# A minibinder on the helical face of a DNA alkylation repair enzyme

The surface covered by this 64-residue minibinder belongs to a DNA alkylation repair enzyme from Bacteroidota. It is mostly helical, with a few loop residues, and mixes aromatic and aliphatic side chains with glutamates and glutamines. The binder lay against it with its second and third helices.

Target sequence: MPFQGNLFERLSAAAAKVKTPALVALAEDATLPIALLHDICYDQKHGTVAFRAAWVLEHIATHYPDRFMPIFDAFLSRLPEQRNVSCQRHFTKIVMCITHPKAPKPYQNAFATIDHEQLVEILFSWLIAPRAPVAVQVNCIAALFNMCDEIKWLAAELKQQTAFLLKDGSAAMQSRGKKIMAKLARSKF

Starting binder: MSKELKEKVKKAEKRVKNYKHPPSRQLLKKFKKRLERMVKKGAPEEEIDDMVQVINQYLAQLEQ

Computed backbone of the complex, before any changes:
């Protein structure tokens, strides 16, 4: 069955009051063209539509790994080009999912084949960026934490960044940062 | 690339070169190499400027 309608128009039409059910319906549609959805996440002229596309992509990546797998490599290779912080919030959730110790097996297998240090560089660049939103910062730290066993220098740098954010961050970041520092202190990296 | 951005890039690269503290040296070196590759490949100026801002922000954090 072909996908019904125009994906850009359907993402555009989502209103605030019906946004979540409409976006869930899109994410649940097995005919949704995921490569096109991923491209829409990079639309610079229509940032709200790109944001909604990123929400749908995150839902698919977390609930339907097999549907995400065809774009797994493209997602990671294009990641450095994502400058929309609203999309970065969702994209870092996807990275958290694929780096998680209990990630679905397809993600574990594919992730073992990619350059982890390049991904770490991207996540730190988003974490450190001036005016990075708290949600992006928290998600970056969580994704970086998932990779600490694999990269010797990572845990020390992550502890330093988290400590800085506890000192100079917003109240929301300070609350979340305390939880992250506690996890780092309990871990044997 | 604009003259202003070229100066920002040179300044950021020099500051990274002069910073010696491990472990921050590891990440700073990676950021510097990424910036150099972006300039060599002719990446969009806004992306180069973003990387410069990340380097400068990181150095500012370290100097606090």
């Amino acid at each position: 069955m072909p996908f019904q309608g125009n994906l850009f128009e359907r993402l555009s039409a989502a209103a605030a009051k019906v946004k979540t059910p409409a976006l869930v319906a899109l994410a649940e549609d097995a005919t949704l063209p995921i490569a096109l959805l991923h491209d829409i996440c990079y639309d610079q002229k229509h940032g709200t539509v790109a944001f909604r596309a990123a929400w749908v992509l995150e839902h698919i990546a977390t609930h339907y790994p097999d549907r995400f797998m065809p774009i797994f490599d493209a997602f990671l290779s294009r990641l450095p080009e994502q400058r929309n912080v609203s999309c970065q919030r969702h994209f870092t959730k996807i990275v958290m999912c694929i780096t998680h110790p209990k990630a679905p097996k397809p993600y574990q297998n594919a992730f073992a084949t990619i350059d982890h240090e390049q991904l770490v560089e991207i996540l730190f660049s988003w974490l450190i960026a001036p005016r990075a939103p708290v949600a992006v910062q928290v998600n970056c730290i969580a994704a970086l934490f998932n990779m600490c066993d694999e990269i010797k220098w990572l845990a020390a740098e992550l502890k330093q960044q988290t400590a800085f954010l506890l000192k100079d961050g917003s109240a929301a970041m300070q609350s979340r940062g305390k939880k992250i520092m506690a996890k780092l202190a309990r871990s044997k990296f | 690339m604009s003259k202003e951005l070229k100066e920002k890039v040179k300044k950021a690269e020099k500051r990274v070169k002069n910073y010696k503290h491990p472990p921050s040296r590891q990440l700073l070196k990676k950021f510097k190499k990424r910036l150099e590759r972006m300039v060599k490949k002719g990446a969009p100026e806004e992306e180069i400027d973003d990387m410069v801002q990340v380097i400068n922000q990181y150095l500012a954090q370290l100097e606090q």

Every structure and binding effect described here was computed rather than measured. Each mutant was made from the best design so far, called the reference, and compared with it. All mutations were in the binder.

## Beside the target's W153 and F164

With Q26→E, the complex was predicted to hold together about as well as before. The glutamine, on helix 2, rested against the target's W153, and glutamate, similar in shape but negatively charged, did the same. The starting design remained the reference.

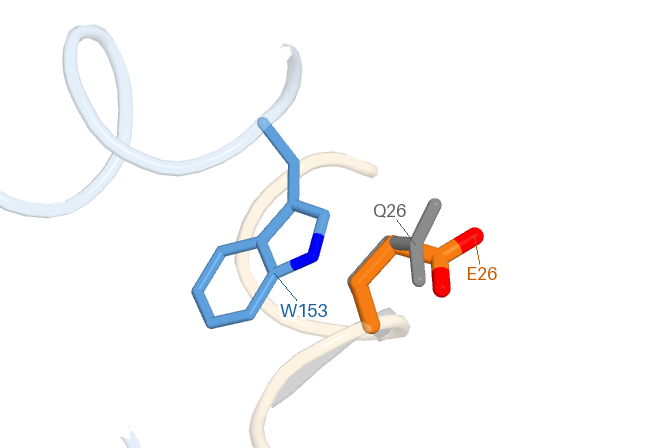
Q26→E beside the target's W153, with the old side chain in gray, the new one in orange and the target residue in blue. The close-ups each come from a single predicted structure, whose polar contacts are dashed; the discussion ignores those that don't recur across predictions.

The Q61→I mutant was modelled as a looser binder than the reference. On helix 3, Q61 had hydrogen-bonded to the target's Q161 while leaning on its F164. Isoleucine kept the contact with the ring but could not form the hydrogen bond, which probably explained the loss. Q61 stayed.

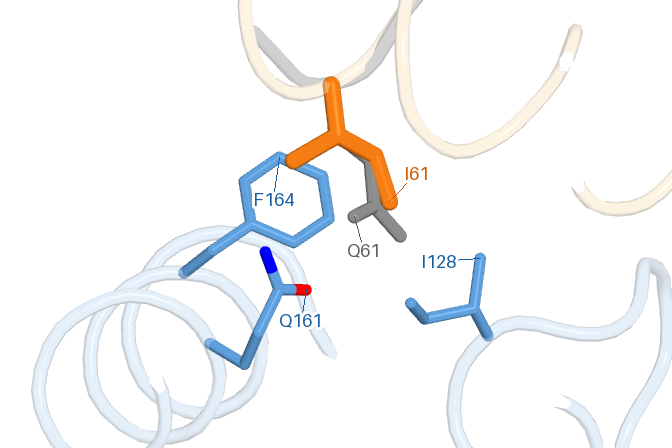
Q61→I with the target's I128, Q161 and F164.

## Helix 2 along the target's E121 and W153

Next came K30→L, and the prediction was enhanced binding. The lysine had formed a salt bridge with the target's E117 and lain against its E121 and W153. Leucine gave up the bridge and kept the other contacts. Nearby, the binder's F31 and R34 settled against the target's E121, and R34 gained a hydrogen bond to the target's S125.

An exposed salt bridge is often worth little, because water competes for both charges, so a nonpolar side chain beside the tryptophan may have been the better trade. This mutant became the reference.

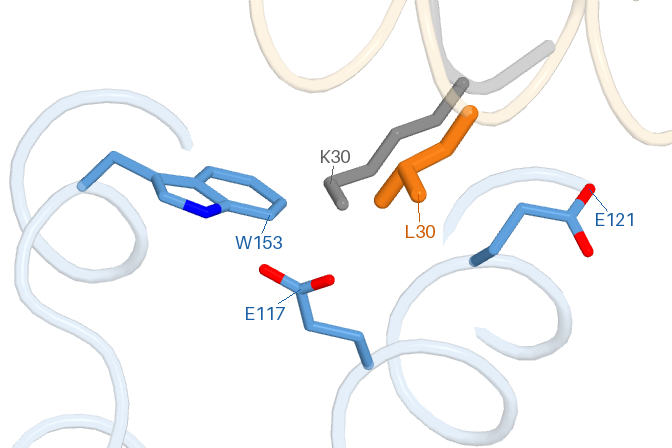
K30→L with the target's E117, E121 and W153.

Versus that new reference, R34→M was predicted to bind far worse. Arginine had made both a salt bridge to the target's E121 and a hydrogen bond to its S125. Methionine still touched E121 but supplied neither polar interaction. The binder's R37 picked up a bridge to that glutamate, apparently without making up the difference, and R34 was retained.

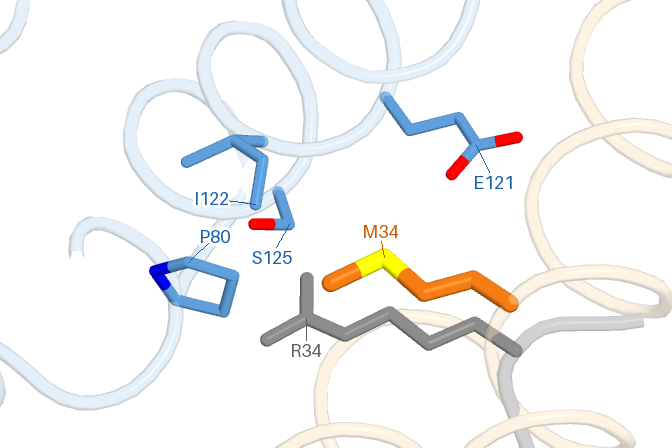
R34→M with the target's P80, E121, I122 and S125.

The F31→R mutant's computed affinity fell steeply. The phenylalanine ring had sat against the target's E121, F124, S125 and I128, whereas arginine engaged only E121, forming a salt bridge. On helix 3, the binder's V54 and Q57 also lost their hold on the target's I128. A new charge pair seemed a poor exchange for this largely nonpolar packing, and the mutation was dropped.

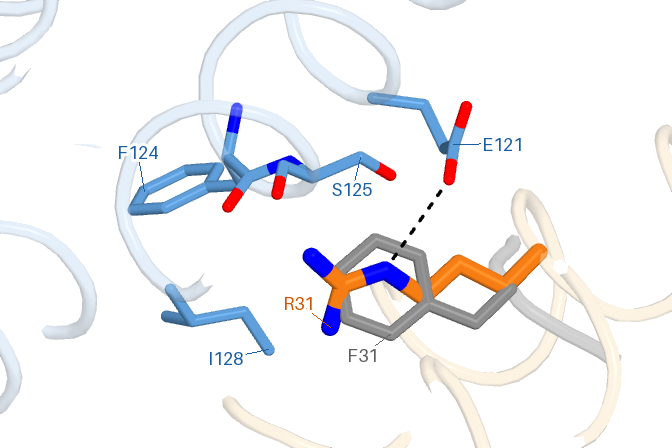
F31→R with the target's E121, F124, S125 and I128.

The model estimated that Q26→E, this time with L30 in place, boosted binding. Residue 26 again lay on the target's W153 both before and after the change. The difference appeared a helical turn away, where the binder's P23 gained contacts with the target's W153, A156 and E157.

The start of helix 2 may have seated more closely, although the glutamate's own contacts did not show why. A mutation that looks neutral in one background can evidently count in another. The reference now carried K30→L + Q26→E.

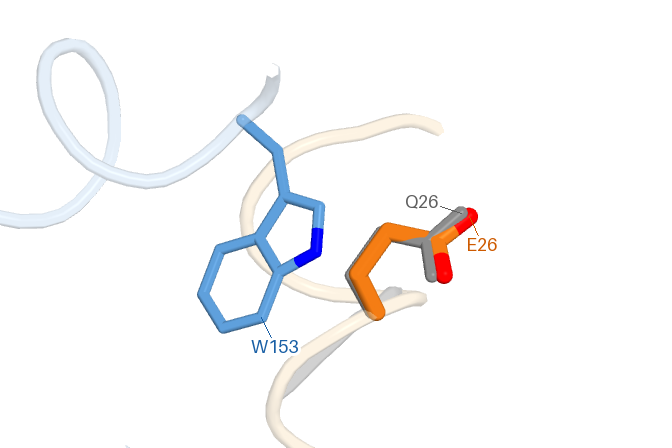
Q26→E beside the target's W153.

Owing to F31→Y, the modelled complex weakened greatly. Tyrosine kept the ring contacts with the target's F124, S125 and I128, lost the one with E121, and added hydrogen bonds to the backbone of F124 and S125. Farther off, the binder's E46 lost a salt bridge to the target's R83. Fitting in a hydroxyl and stripping it of water may have cost more than the new bonds returned. Like the arginine result, this suggested a site suited to a nonpolar ring, and F31 stayed.

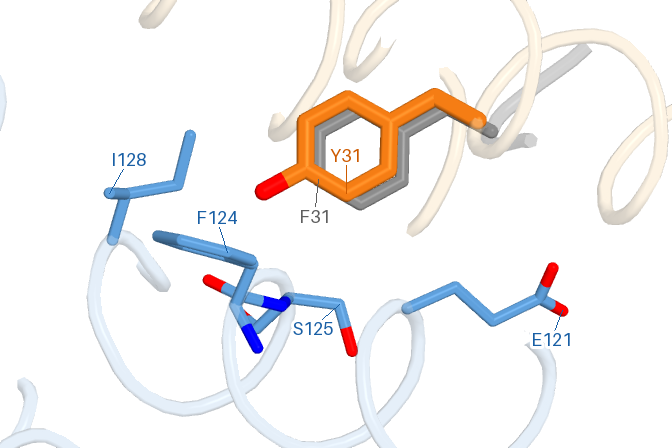
F31→Y with the target's E121, F124, S125 and I128.

## The two ends of helix 3

E47→Q came out on par with the reference in predicted binding. The glutamate had rested against R83, in a target loop, while glutamine only grazed the target's E81 and R83. The binder's Q53 meanwhile gained a contact with the target's P130. The charge at position 47 seemed dispensable, but removing it brought no advantage and the reference stood.

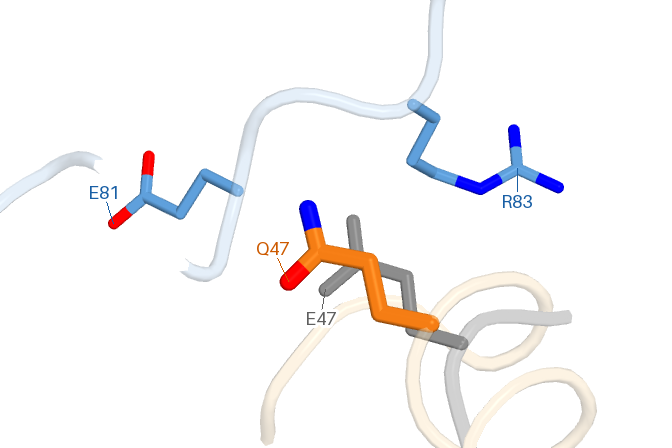
E47→Q near the target's E81 and R83.

For L62→Y, the prediction was reduced binding. Leucine had scarcely reached the target's Q160. The larger tyrosine lay against the target's Q160 and F164 and hydrogen-bonded to its E157, but the binder's P23 came away from the target's W153, A156 and E157. The local gain may have been paid for by unseating the start of helix 2, and L62 was kept.

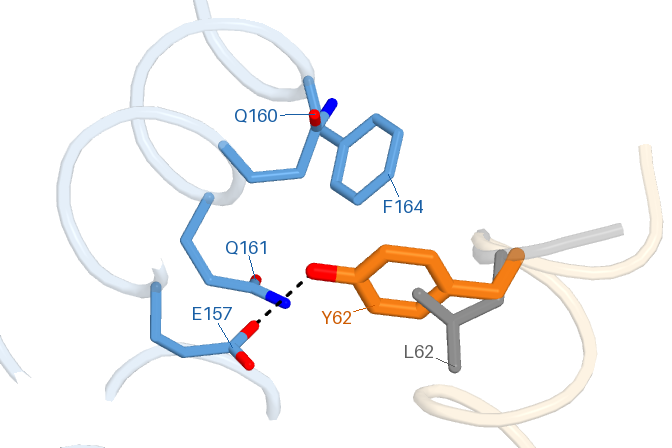
L62→Y with the target's E157, Q160, Q161 and F164.

## Around the target's F124, I128 and E157

Compared with the reference, L27→V was expected to bind much more weakly. Valine touched the same target residues as leucine, F124, W153 and E157, and added a hydrogen bond from its backbone to E157. However, the binder's P23 lost the target's W153, and the binder's Y58 no longer pressed against the target's E157. Valine is shorter and less comfortable in a helix, so it probably filled the space less well despite having the same neighbours. The mutation was discarded.

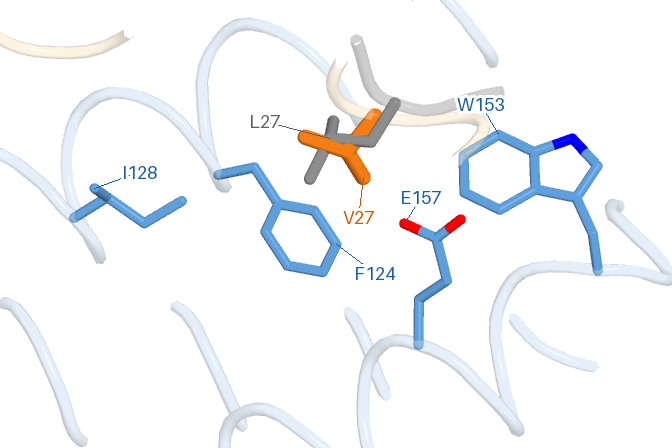
L27→V with the target's F124, I128, W153 and E157.

The Q57→K mutant's predicted affinity was about unchanged. Glutamine had touched the target's I128. Lysine kept that contact, hydrogen-bonded to the same residue's backbone and reached the target's P130. These additions brought no evident benefit, for reasons the contacts left unclear, and Q57 remained.

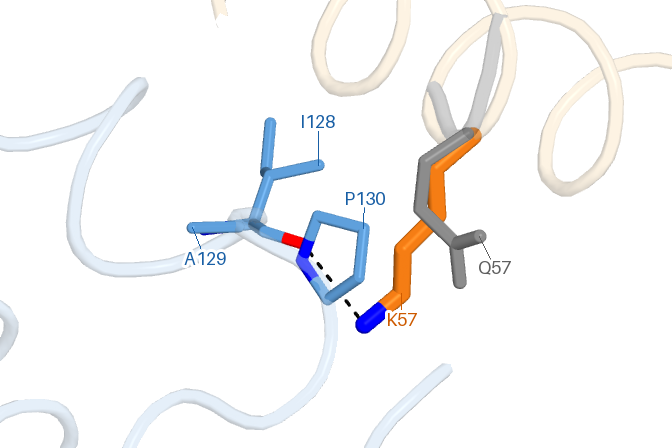
Q57→K with the target's I128, A129 and P130.

By the model's estimate, S24→G diminished binding. The serine's hydrogen bond to the target's Q160 gave way to one from the glycine backbone to the target's E157. As with L27→V, the binder's P23 and Y58 lost packing against the target's W153 and E157, respectively. Both the missing hydroxyl and glycine's flexibility could have loosened this end of helix 2, and serine was retained.

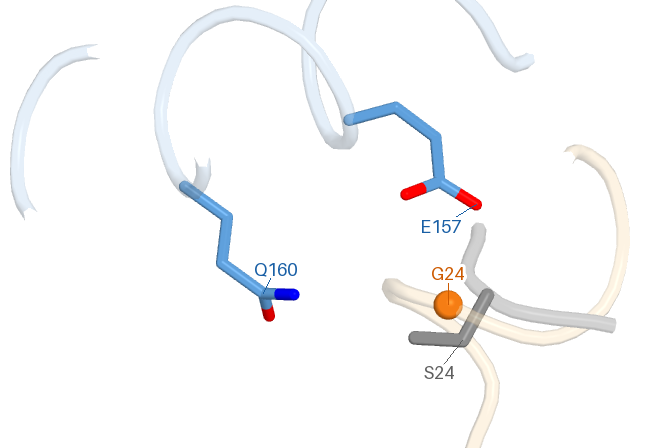
S24→G with the target's E157 and Q160.

## The outer and inner faces of helix 2

With E36→K, the computed complex was about as stable as before. Neither side chain made a lasting contact with the target, which was probably why even a charge reversal made little difference. The reference did not change.

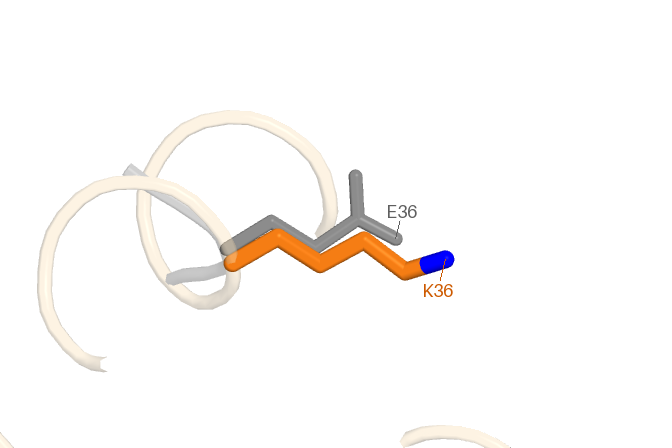
E36→K on the binder, with no target residue close enough to be drawn.

P23→V gave a mutant predicted to bind more loosely than the reference. Proline had nestled against the target's W153, A156 and E157, while valine reached only A156. The salt bridge between the binder's E46 and the target's R83 also disappeared. Proline's compact ring and constrained backbone may have suited the start of the helix better, and P23 stayed.

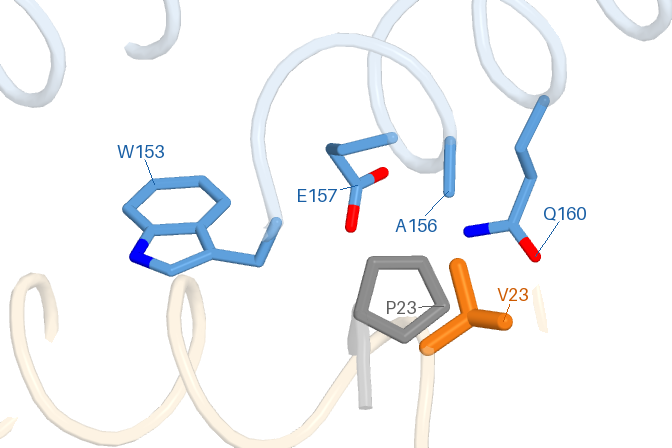
P23→V with the target's W153, A156, E157 and Q160.

For L30→Q, the prediction was sharply reduced binding. In the reference, leucine touched the target's E117, E121 and W153, and glutamine kept only E121 and W153. The binder's P23 also slipped off the target's W153 and E157, and the binder's F31 off the target's E121. Both lysine and glutamine had now fared worse than leucine, suggesting that this position favored nonpolar bulk. The mutation was not kept.

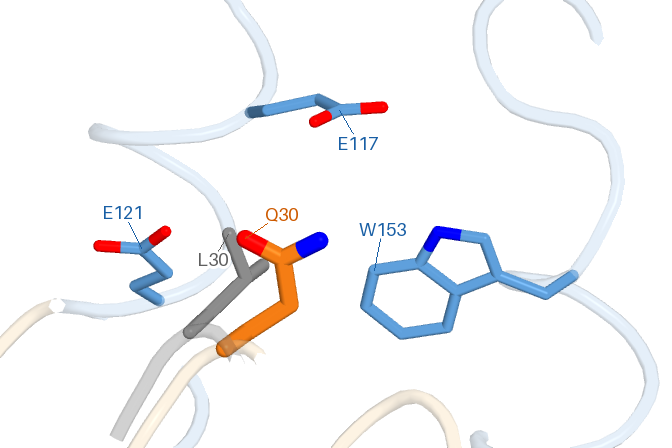
L30→Q with the target's E117, E121 and W153.

## The whole interface

The best design overall carried K30→L + Q26→E and was predicted to bind far better than the start.

Final binder: MSKELKEKVKKAEKRVKNYKHPPSRELLKLFKKRLERMVKKGAPEEEIDDMVQVINQYLAQLEQ

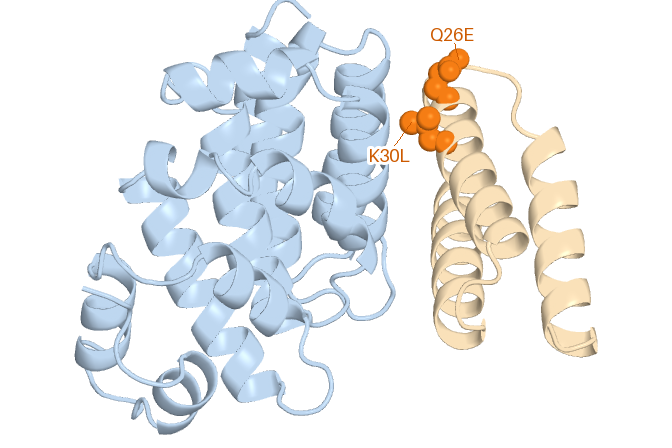
The final complex, with the target in pale blue, the binder in pale orange and the side chains changed by K30→L + Q26→E as orange spheres.

The predictions favored a nonpolar core on helix 2, with leucines at binder positions 27 and 30 and phenylalanine at 31 covering the target's F124, I128 and W153. At one end of that core, they favored arginine at 34, paired with the target's E121 and S125. At the other, they preferred proline at 23, serine at 24 and, once L30 was present, glutamate at 26.

On helix 3, glutamine at 61, with its hydrogen bond to the target's Q161, fared better than isoleucine. The binder's V54 and Y58 lay on the target's I128, and the binder's E46 and D50 paired with the target's R83, though none of these positions was mutated. Binder positions 36, 47 and 57 each tolerated the one change tried.

The predictions argued against adding polarity at 30 or 31, shortening the side chain at 27, making 34 nonpolar or placing a bulky tyrosine at 62. Against this surface, they favored keeping helix 2 closely seated over gaining a hydrogen bond or salt bridge at the expense of that fit.